The starting design is an antibody Fv of 224 residues, modelled against the strands and an adjoining helix of an acylphosphatase from Bacillota.

Target sequence: MKTYKLLARGRVQGVGFRYTCTSLAKKVNVFGSVKNLANGDVEIILQGEGNNREEFITQIKNNQVNSAAQVESLEVIDTYDAQEMNDFQIRY

Starting design: VH: QVQLVQSGAELKKPGSSVKVSCKASGYTFTSSVMNWVKQAPGQGLEWIGRISPYNGNTHYNQDFKDKATLTVDKSTNTAYMELSSLRSEDTAVYYCAREFVLYLADWGQGTLVTVSS VL: DIQMTQSPSTLSASVGDRVTITCKASENIYNDLSWYQQKPGKAPKLLIYGASTLQTGVPSRFSGSGSGTDFTLTISSLQPDDFATYYCGQDYNLSTTFGQGTKVEVK

Predicted structure:
Amino acid sequence: MKTYKLLARGRVQGVGFRYTCTSLAKKVNVFGSVKNLANGDVEIILQGEGNNREEFITQIKNNQVNSAAQVESLEVIDTYDAQEMNDFQIRY
Amino acid sequence: QVQLVQSGAELKKPGSSVKVSCKASGYTFTSSVMNWVKQAPGQGLEWIGRISPYNGNTHYNQDFKDKATLTVDKSTNTAYMELSSLRSEDTAVYYCAREFVLYLADWGQGTLVTVSS
Amino acid sequence: DIQMTQSPSTLSASVGDRVTITCKASENIYNDLSWYQQKPGKAPKLLIYGASTLQTGVPSRFSGSGSGTDFTLTISSLQPDDFATYYCGQDYNLSTTFGQGTKVEVK
Repeated sequence: MKTYKLLARGRVQGVGFRYTCTSLAKKVNVFGSVKNLANGDVEIILQGEGNNREEFITQIKNNQVNSAAQVESLEVIDTYDAQEMNDFQIRY
Repeated sequence: QVQLVQSGAELKKPGSSVKVSCKASGYTFTSSVMNWVKQAPGQGLEWIGRISPYNGNTHYNQDFKDKATLTVDKSTNTAYMELSSLRSEDTAVYYCAREFVLYLADWGQGTLVTVSS
Repeated sequence: DIQMTQSPSTLSASVGDRVTITCKASENIYNDLSWYQQKPGKAPKLLIYGASTLQTGVPSRFSGSGSGTDFTLTISSLQPDDFATYYCGQDYNLSTTFGQGTKVEVK
């Protein structure tokens, strides 16, 4: 399954951002995971159909779902094949 | 503004190799996947592969996996494509293209590689 | 691999004409389709992504529609700058593929 690795930068840790990602993923029907990185960034693994995937990215990128977070950039840093995922979870 | 500046045209003999460069500016080099595309004379576009400058991971079109090798140099913000064992059908313009989010938004000017005896 | 078939291969048109180009995928690609414009000696330029979203700076006379396997690029009123070759491209899987192109030339 085509899988996107995204990097979120900005005020994205300690503000409920990972929970926001899981809630949005369920709402728009996308799958993957979200993980805090040691450098303060957040890694998102994303799988989903084009419209659903675009909606997830757009709402996160435009800060439409969490007023405590401030996403300054959301970048697709890798694309690869992976096993199909059926949920969206926080990873540690 | 995003710019992708490619190396100049190459004239090569069959059996040799060529390394085409693509120097990126106007964005954080490690934040976008770099793609390479072939266009033979009078022909359409053919995807060669992609590389993540973030981690060095590559993915190739099966038709090019024994022909092309993609690398990056993060210190110079430059992507490279090496073509090996050149043949006449490798004559083409080769483009680098930056994948912005989900699509090929920015393209280099192209590098003509000509393979002739 | 997903095959992309464009129609027509060549199209003769006049300034002011409504131009329609179609692209058919060999399997469902949802909306993971882009349209590119290429003029002789120039790199391709992204026009439309996600089947229907215009790239920044692209004139509103360009539009895209479709989903699944059948997609359409429309130019509502052809301008002199629009004589070019147009390609569709799918990005649904890792093996990106393009249509063979449609040349739009002066009638």

Every structure and binding effect described here is predicted by computation, and none is measured. Binder residues carry H: for the heavy chain or L: for the light chain, target residues have no prefix, and numbering runs sequentially along each chain.

CDR-H1 and CDR-H2 lie along the target's Glu75 to Tyr80 stretch, with hydrogen bonds clustered around Asp78, while CDR-H3 rests on Tyr4 and Ile57. CDR-L1 meets Glu49, Gly50, Asn51 and Arg53, and CDR-L3 covers Lys2 and Thr79 to Asp81. Each variant is built from, and compared with, the best design so far, called the baseline.

## Variant 1: H:Phe100Arg, L:Asp32Ser

H:Phe100 only grazes Lys61 and Glu75, whereas L:Asp32 forms a salt bridge with Arg53. Replacing both is predicted to destabilize the complex greatly, and the baseline stays.

The variant cannot be placed reliably on the target. Serine cannot keep the salt bridge and arginine may be repelled by Lys61, so either mutation could be responsible.

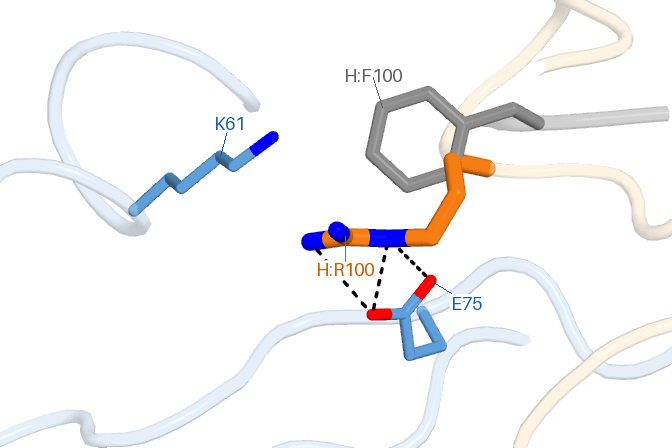
H:Phe100Arg is shown with the old side chain in gray, the new one in orange, and the target's Lys61 and Glu75 in blue. Dashes in these pictures mark polar contacts in a single prediction; the discussion ignores those that don't recur across predictions.

## Variant 2: H:Val33Ile, L:Thr53Asn, L:Ser95Asp

H:Val33 rests against Asp78, while L:Thr53 and L:Ser95 have no lasting contact with the target. The variant outperforms the baseline in silico, and all three mutations carry forward.

H:Ile33 reaches Ile77 as well as Asp78, L:Asn53 brushes Glu54, and L:Asp95 stays unengaged. Elsewhere, the L:Asn93 backbone gains a hydrogen bond to Lys2, while H:Val101 and H:Leu102 lose their packing against Ile57. Isoleucine's extra carbon plausibly improves the fit, though its contribution is not isolated.

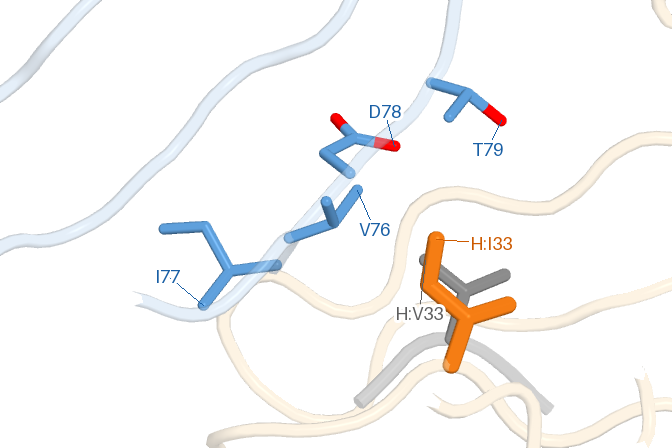
H:Val33Ile is shown beside target residues Val76 to Thr79.

## Variant 3: H:Ser31Thr, L:Asn31Ser, L:Leu94Lys

H:Ser31 hydrogen-bonds to Arg9 and lies against Glu75. L:Asn31 touches Gly50 and hydrogen-bonds to the backbone and side chain of Asn51, and L:Leu94 nestles among Lys2, Thr79, Tyr80 and Asp81. This combination underperforms by a wide margin in silico and is dropped.

No dependable binding geometry emerges. A lysine beside Lys2 may be repelled, and the other mutations may disturb hydrogen bonds.

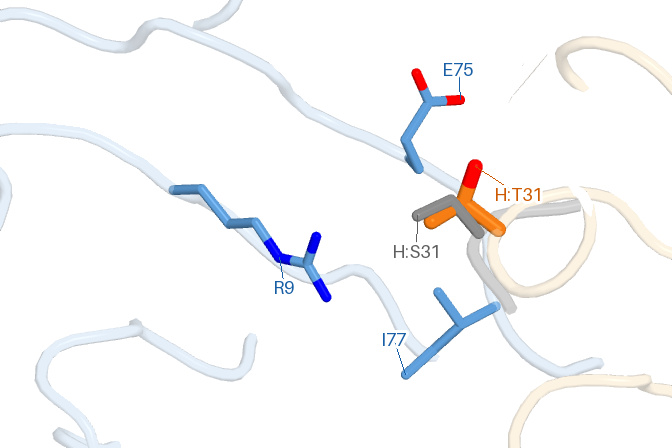
H:Ser31Thr appears with the target's Arg9, Glu75 and Ile77.

## Variant 4: H:Val101Ile, L:Asn31Glu

H:Val101 only skims Ile57, Lys61 and Val76, while L:Asn31 holds Gly50 and Asn51. The pair is predicted to stabilize the complex and joins the baseline.

H:Ile101 restores packing against Ile57. L:Glu31 lies against Asn51 and keeps the hydrogen bond to its backbone, but not to its side chain. Greater hydrophobic reach may help, as may a carboxylate near the start of a helix, where backbone NH groups are often free.

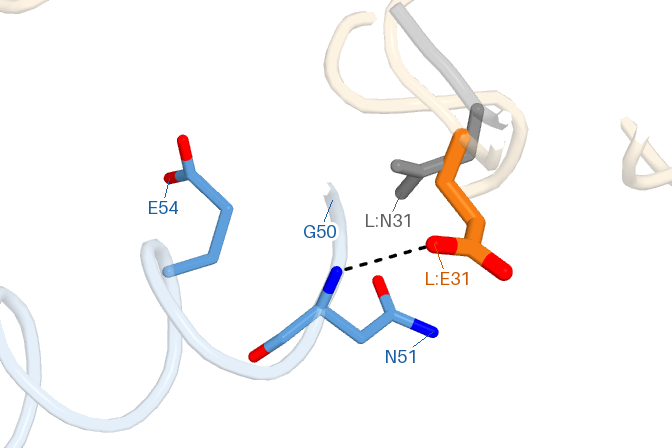
L:Asn31Glu is shown with the target's Gly50, Asn51 and Glu54.

## Variant 5: H:Ile33Leu, L:Leu94Asp

H:Ile33 covers Ile77 and Asp78, and L:Leu94 sits between Lys2 and the Thr79 to Asp81 stretch. In silico the variant underperforms, so neither mutation is kept.

H:Leu33 makes only glancing contact, and H:Ser52 loses its packing against Asp78. L:Asp94 hydrogen-bonds to Thr79 and still touches Tyr80, but gives up Lys2 and Asp81. Looser packing at both sites probably outweighs the new hydrogen bond.

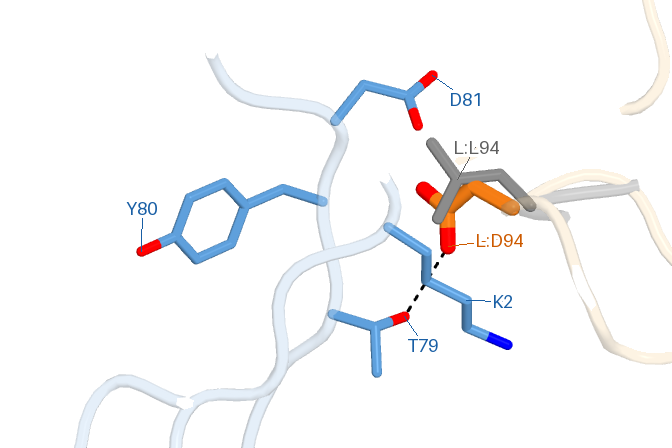
L:Leu94Asp is shown among the target's Lys2, Thr79, Tyr80 and Asp81.

## Variant 6: H:Ser52His, L:Leu94Asp

H:Ser52 hydrogen-bonds to the Ile77 backbone and lies against Asp78, and L:Leu94 is again replaced in its niche by Lys2 and Tyr80. A large destabilization is predicted, and the baseline stands.

The binding arrangement is uncertain. Because L:Leu94Asp is compatible with a defined complex in variant 5, suspicion falls on histidine, whose ring may not fit where serine approaches the backbone.

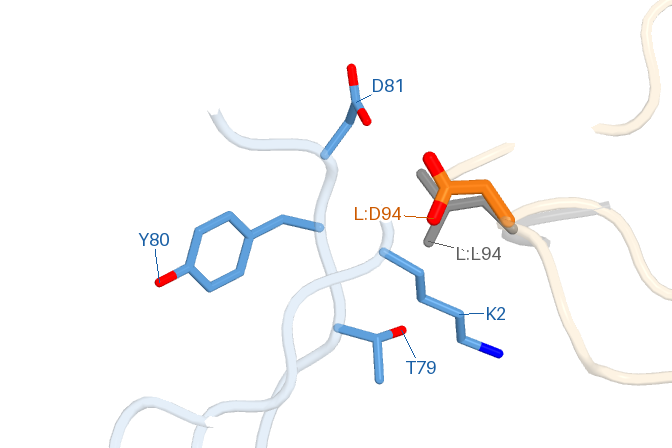
L:Leu94Asp is shown near the target's Lys2 and Thr79 to Asp81, with the variant laid onto the earlier design's pose.

## Variant 7: H:Ile33Val, L:Asp32Ser

H:Ile33 contacts Ile77 and Asp78, and L:Asp32 pairs with Arg53. The variant underperforms severely in silico and is discarded.

There is no trustworthy model of its contacts. Valine is accommodated in the starting design, whereas L:Asp32Ser also features in variant 1, making loss of the salt bridge the likelier main cause.

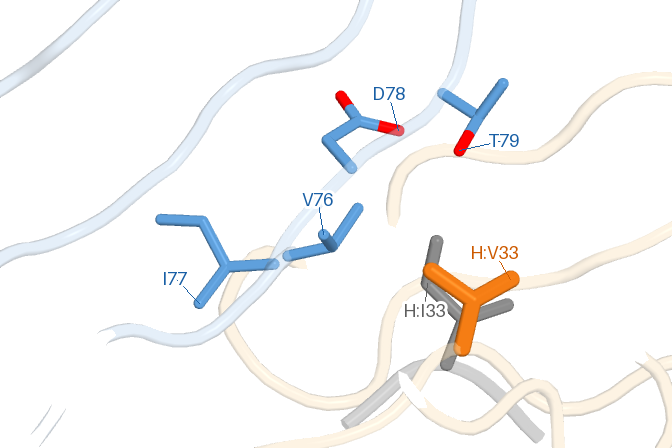
H:Ile33Val appears beside target residues Val76 to Thr79.

## Variant 8: H:Tyr54Met, L:Asp91Gly

H:Tyr54 leans on Ile77, and L:Asp91 hydrogen-bonds through its backbone to Lys2. Together the mutations are predicted to destabilize the complex and are not retained.

Both contacts survive, so they do not explain the result. Possible costs include losing an aromatic surface, removing a negative charge near Lys2, and loosening the loop with glycine.

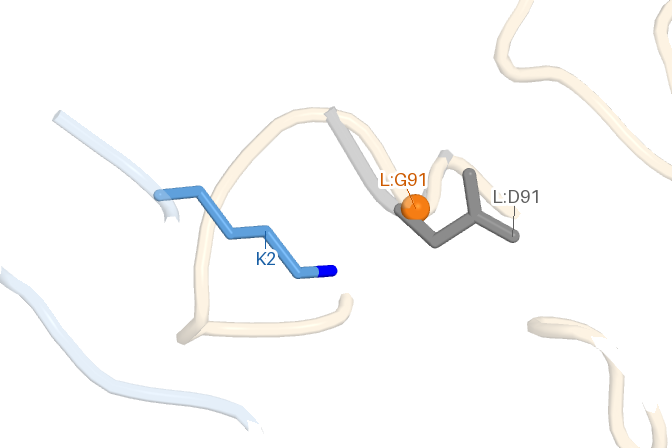
L:Asp91Gly is shown next to the target's Lys2.

## Variant 9: H:Thr28Arg, H:Ile101Phe, L:Glu31His

H:Thr28 lightly brushes Arg9, H:Ile101 rests on Ile57, and L:Glu31 lies against Asn51 and bonds to its backbone. The trio underperforms in silico, leaving the baseline unchanged.

H:Arg28 presses against Arg9, bringing like charges together. H:Phe101 still meets Ile57, and L:His31 bonds to the Asn51 side chain instead of its backbone. Repulsion and the lost backbone bond are both plausible causes.

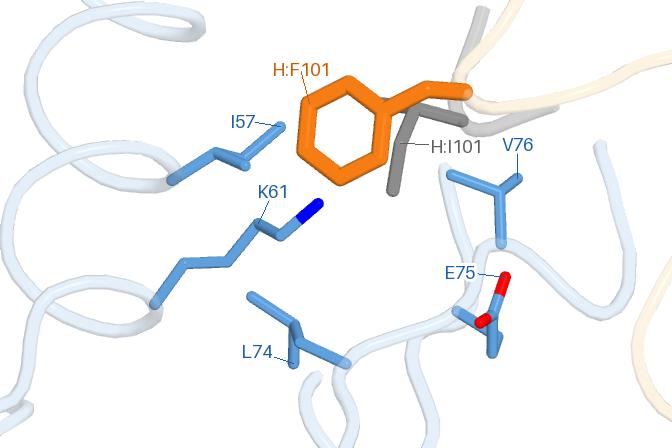
H:Ile101Phe is shown with the target's Ile57, Lys61 and Leu74 to Val76.

## Variant 10: H:Ile33Phe, H:Asn55Ser

H:Ile33 sits on Ile77 and Asp78, and H:Asn55 hydrogen-bonds to that same aspartate. These mutations are predicted to destabilize the complex strongly and are dropped.

The Fv finds no convincing placement. Phenylalanine may crowd the strand, and serine may be too short to reach Asp78.

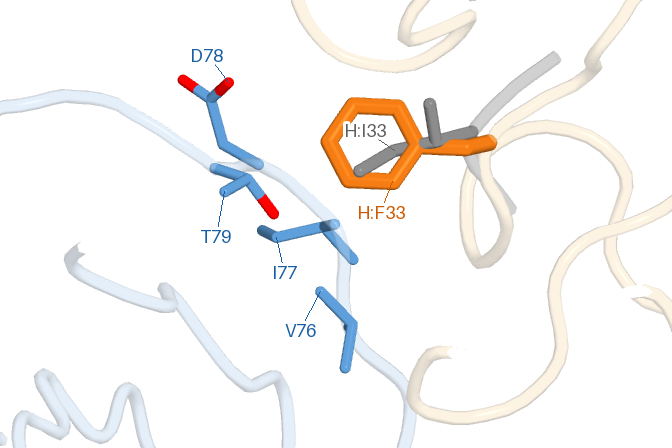
H:Ile33Phe is drawn beside target residues Val76 to Thr79.

## Variant 11: H:Ser52Lys, H:Phe100Tyr

H:Ser52 engages the Ile77 backbone and Asp78, while H:Phe100 just grazes Lys61. The variant falls far short of the baseline in silico and is set aside.

Its contacts cannot be read reliably. Tyrosine adds only a hydroxyl at a marginal contact, so the long lysine is the stronger suspect, echoing histidine in variant 6.

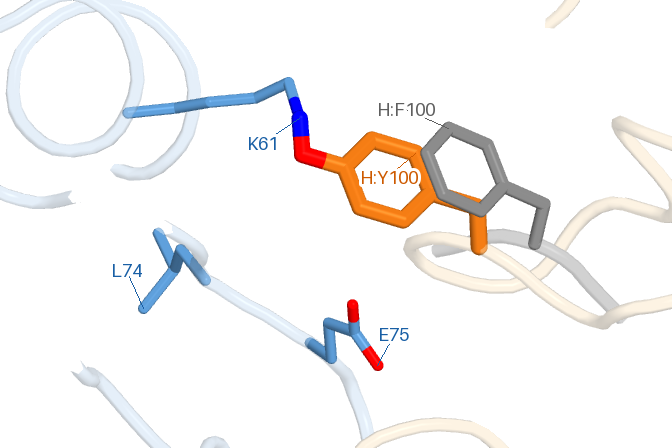
H:Phe100Tyr appears with the target's Lys61, Leu74 and Glu75.

## Variant 12: H:Ile101Ala, L:Tyr92Phe

H:Ile101 lies against Ile57, and L:Tyr92 skims Lys2 and Glu49. Predicted stability is about unchanged, and the baseline is kept.

H:Ala101 has no persistent contact, L:Phe92 brushes Lys2, Tyr4 and Glu49, and H:Tyr54 gains packing against Leu7. Either the Ile57 contact is dispensable or the other changes offset its loss.

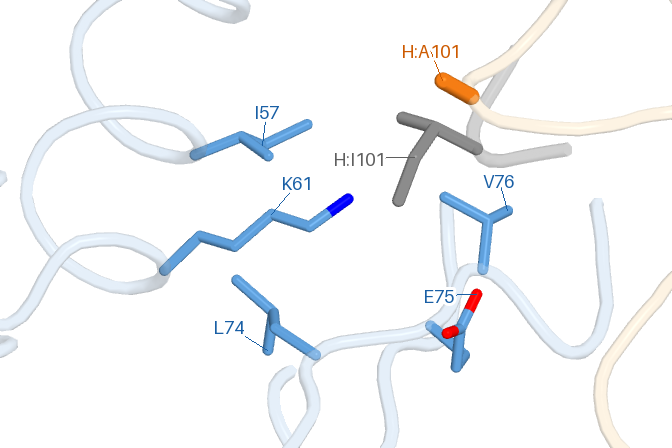
H:Ile101Ala is shown with the target's Ile57, Lys61 and Leu74 to Val76.

## Variant 13: H:Phe100Asn, L:Thr96Asp

H:Phe100 has only a glancing contact with Lys61, and L:Thr96 has no regular partner on the target. The variant outperforms in silico and becomes the baseline.

Neither new residue engages the target consistently, but neighboring H:Ile101 now packs against Lys61 too. The benefit may be indirect, perhaps through a better-seated CDR-H3, and cannot be assigned to either mutation alone.

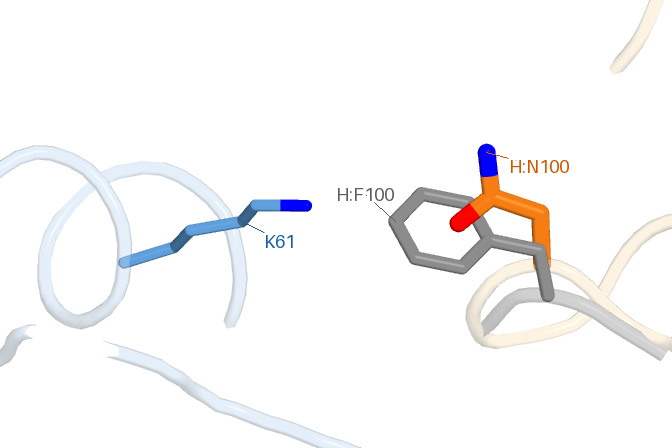
H:Phe100Asn is shown near the target's Lys61.

## Variant 14: H:Ser52Gly, L:Glu31Arg

H:Ser52 bonds to the Ile77 backbone and touches Asp78, while L:Glu31 covers Gly50 and Asn51 and bonds to the latter's backbone. The pair is predicted to destabilize the complex sharply and is rejected.

H:Gly52 scarcely reaches Ile77, and L:Arg31 leaves Asn51 for a salt bridge with Glu49. H:Leu102 trades Val76 for Ile57, H:Ile101 loses Lys61, and L:Tyr49 meets Glu54. The new contacts apparently cannot repay the lost ones, which include hydrogen bonds to the target backbone.

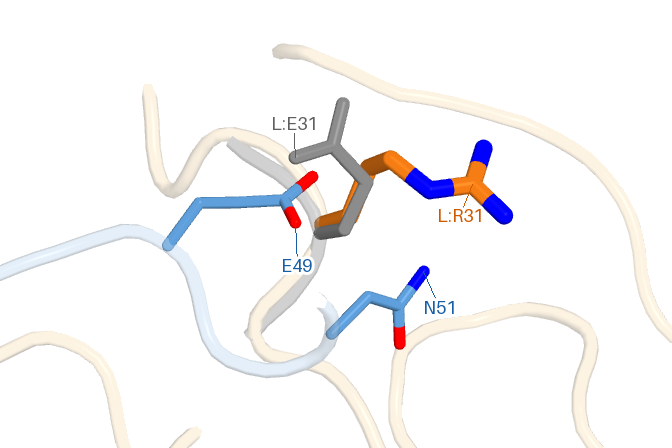
L:Glu31Arg is shown with the target's Glu49 and Asn51, with the old binder laid onto the new pose.

## Variant 15: L:Tyr30Lys, L:Asn93Lys, L:Leu94Arg

L:Tyr30 rests on Glu49, the L:Asn93 backbone bonds to Lys2, and L:Leu94 fills its niche by Lys2 and Tyr80. In silico this variant underperforms heavily, and the baseline holds.

No reliable complex is obtained. As in variant 3, replacing leucine with a positive residue near Lys2 may combine poor packing with repulsion, though the other mutations could contribute.

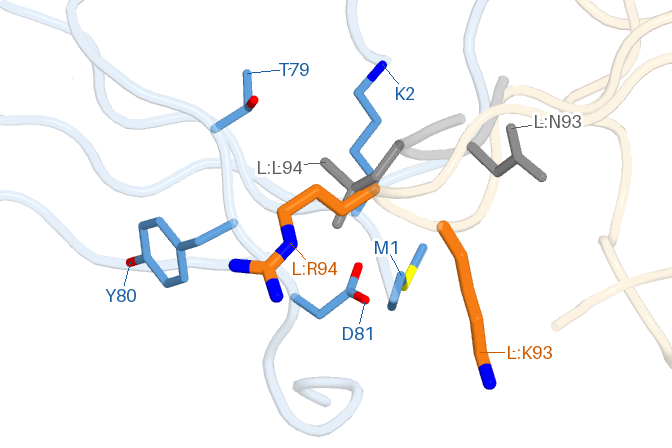
L:Leu94Arg and L:Asn93Lys appear with the target's Met1, Lys2 and Thr79 to Asp81.

## The final design and what the target favors

Variant 13 is the best design and far outperforms the start in silico. It carries H:Val33Ile, H:Phe100Asn, H:Val101Ile, L:Asn31Glu, L:Thr53Asn, L:Ser95Asp and L:Thr96Asp, and its interface is modelled with confidence.

Final design: VH: QVQLVQSGAELKKPGSSVKVSCKASGYTFTSSIMNWVKQAPGQGLEWIGRISPYNGNTHYNQDFKDKATLTVDKSTNTAYMELSSLRSEDTAVYYCARENILYLADWGQGTLVTVSS VL: DIQMTQSPSTLSASVGDRVTITCKASENIYEDLSWYQQKPGKAPKLLIYGASNLQTGVPSRFSGSGSGTDFTLTISSLQPDDFATYYCGQDYNLDDTFGQGTKVEVK

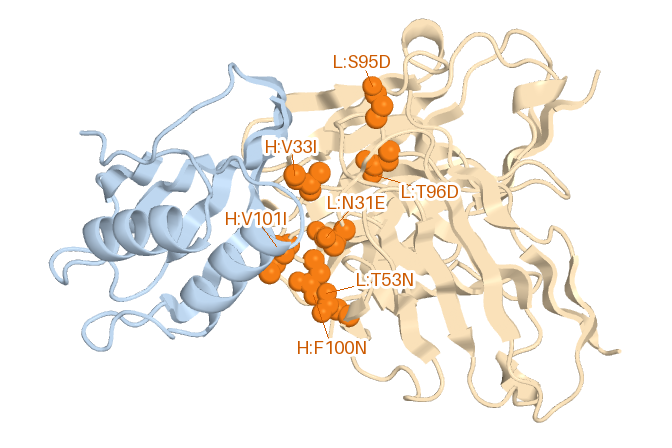
The whole final complex is shown with the target in pale blue, the binder in pale orange, and side chains that differ from the start as orange spheres.

Since mutations are always tested in groups, preferences at single positions are inferences. Along Ile77 and Asp78, the predictions favor a close fit: branched, hydrophobic H:Ile33, small, hydrogen-bonding H:Ser52, aromatic H:Tyr54, and the amides of H:Asn55 and H:Asn57. Nearby, H:Ser31 offers Arg9 a neutral polar partner. In CDR-H3, hydrophobic H:Leu102 meets Tyr4, Arg53 and Val76, and H:Tyr103 hydrogen-bonds to Glu54, though neither is varied. H:Ile101 covers Ile57 and Lys61 but may be less critical.

On the light chain, the predictions favor acidic L:Asp32 opposite Arg53, an acceptor such as L:Glu31 at the Asn51 backbone, and hydrophobic L:Leu94 beside Tyr80, with the backbones of L:Asp91 and L:Asn93 holding Lys2. They argue against adding positive charge near Lys2 or Arg9, crowding the Ile77 to Asp78 strand, and giving up the Arg53 salt bridge or hydrogen bonds to the target backbone.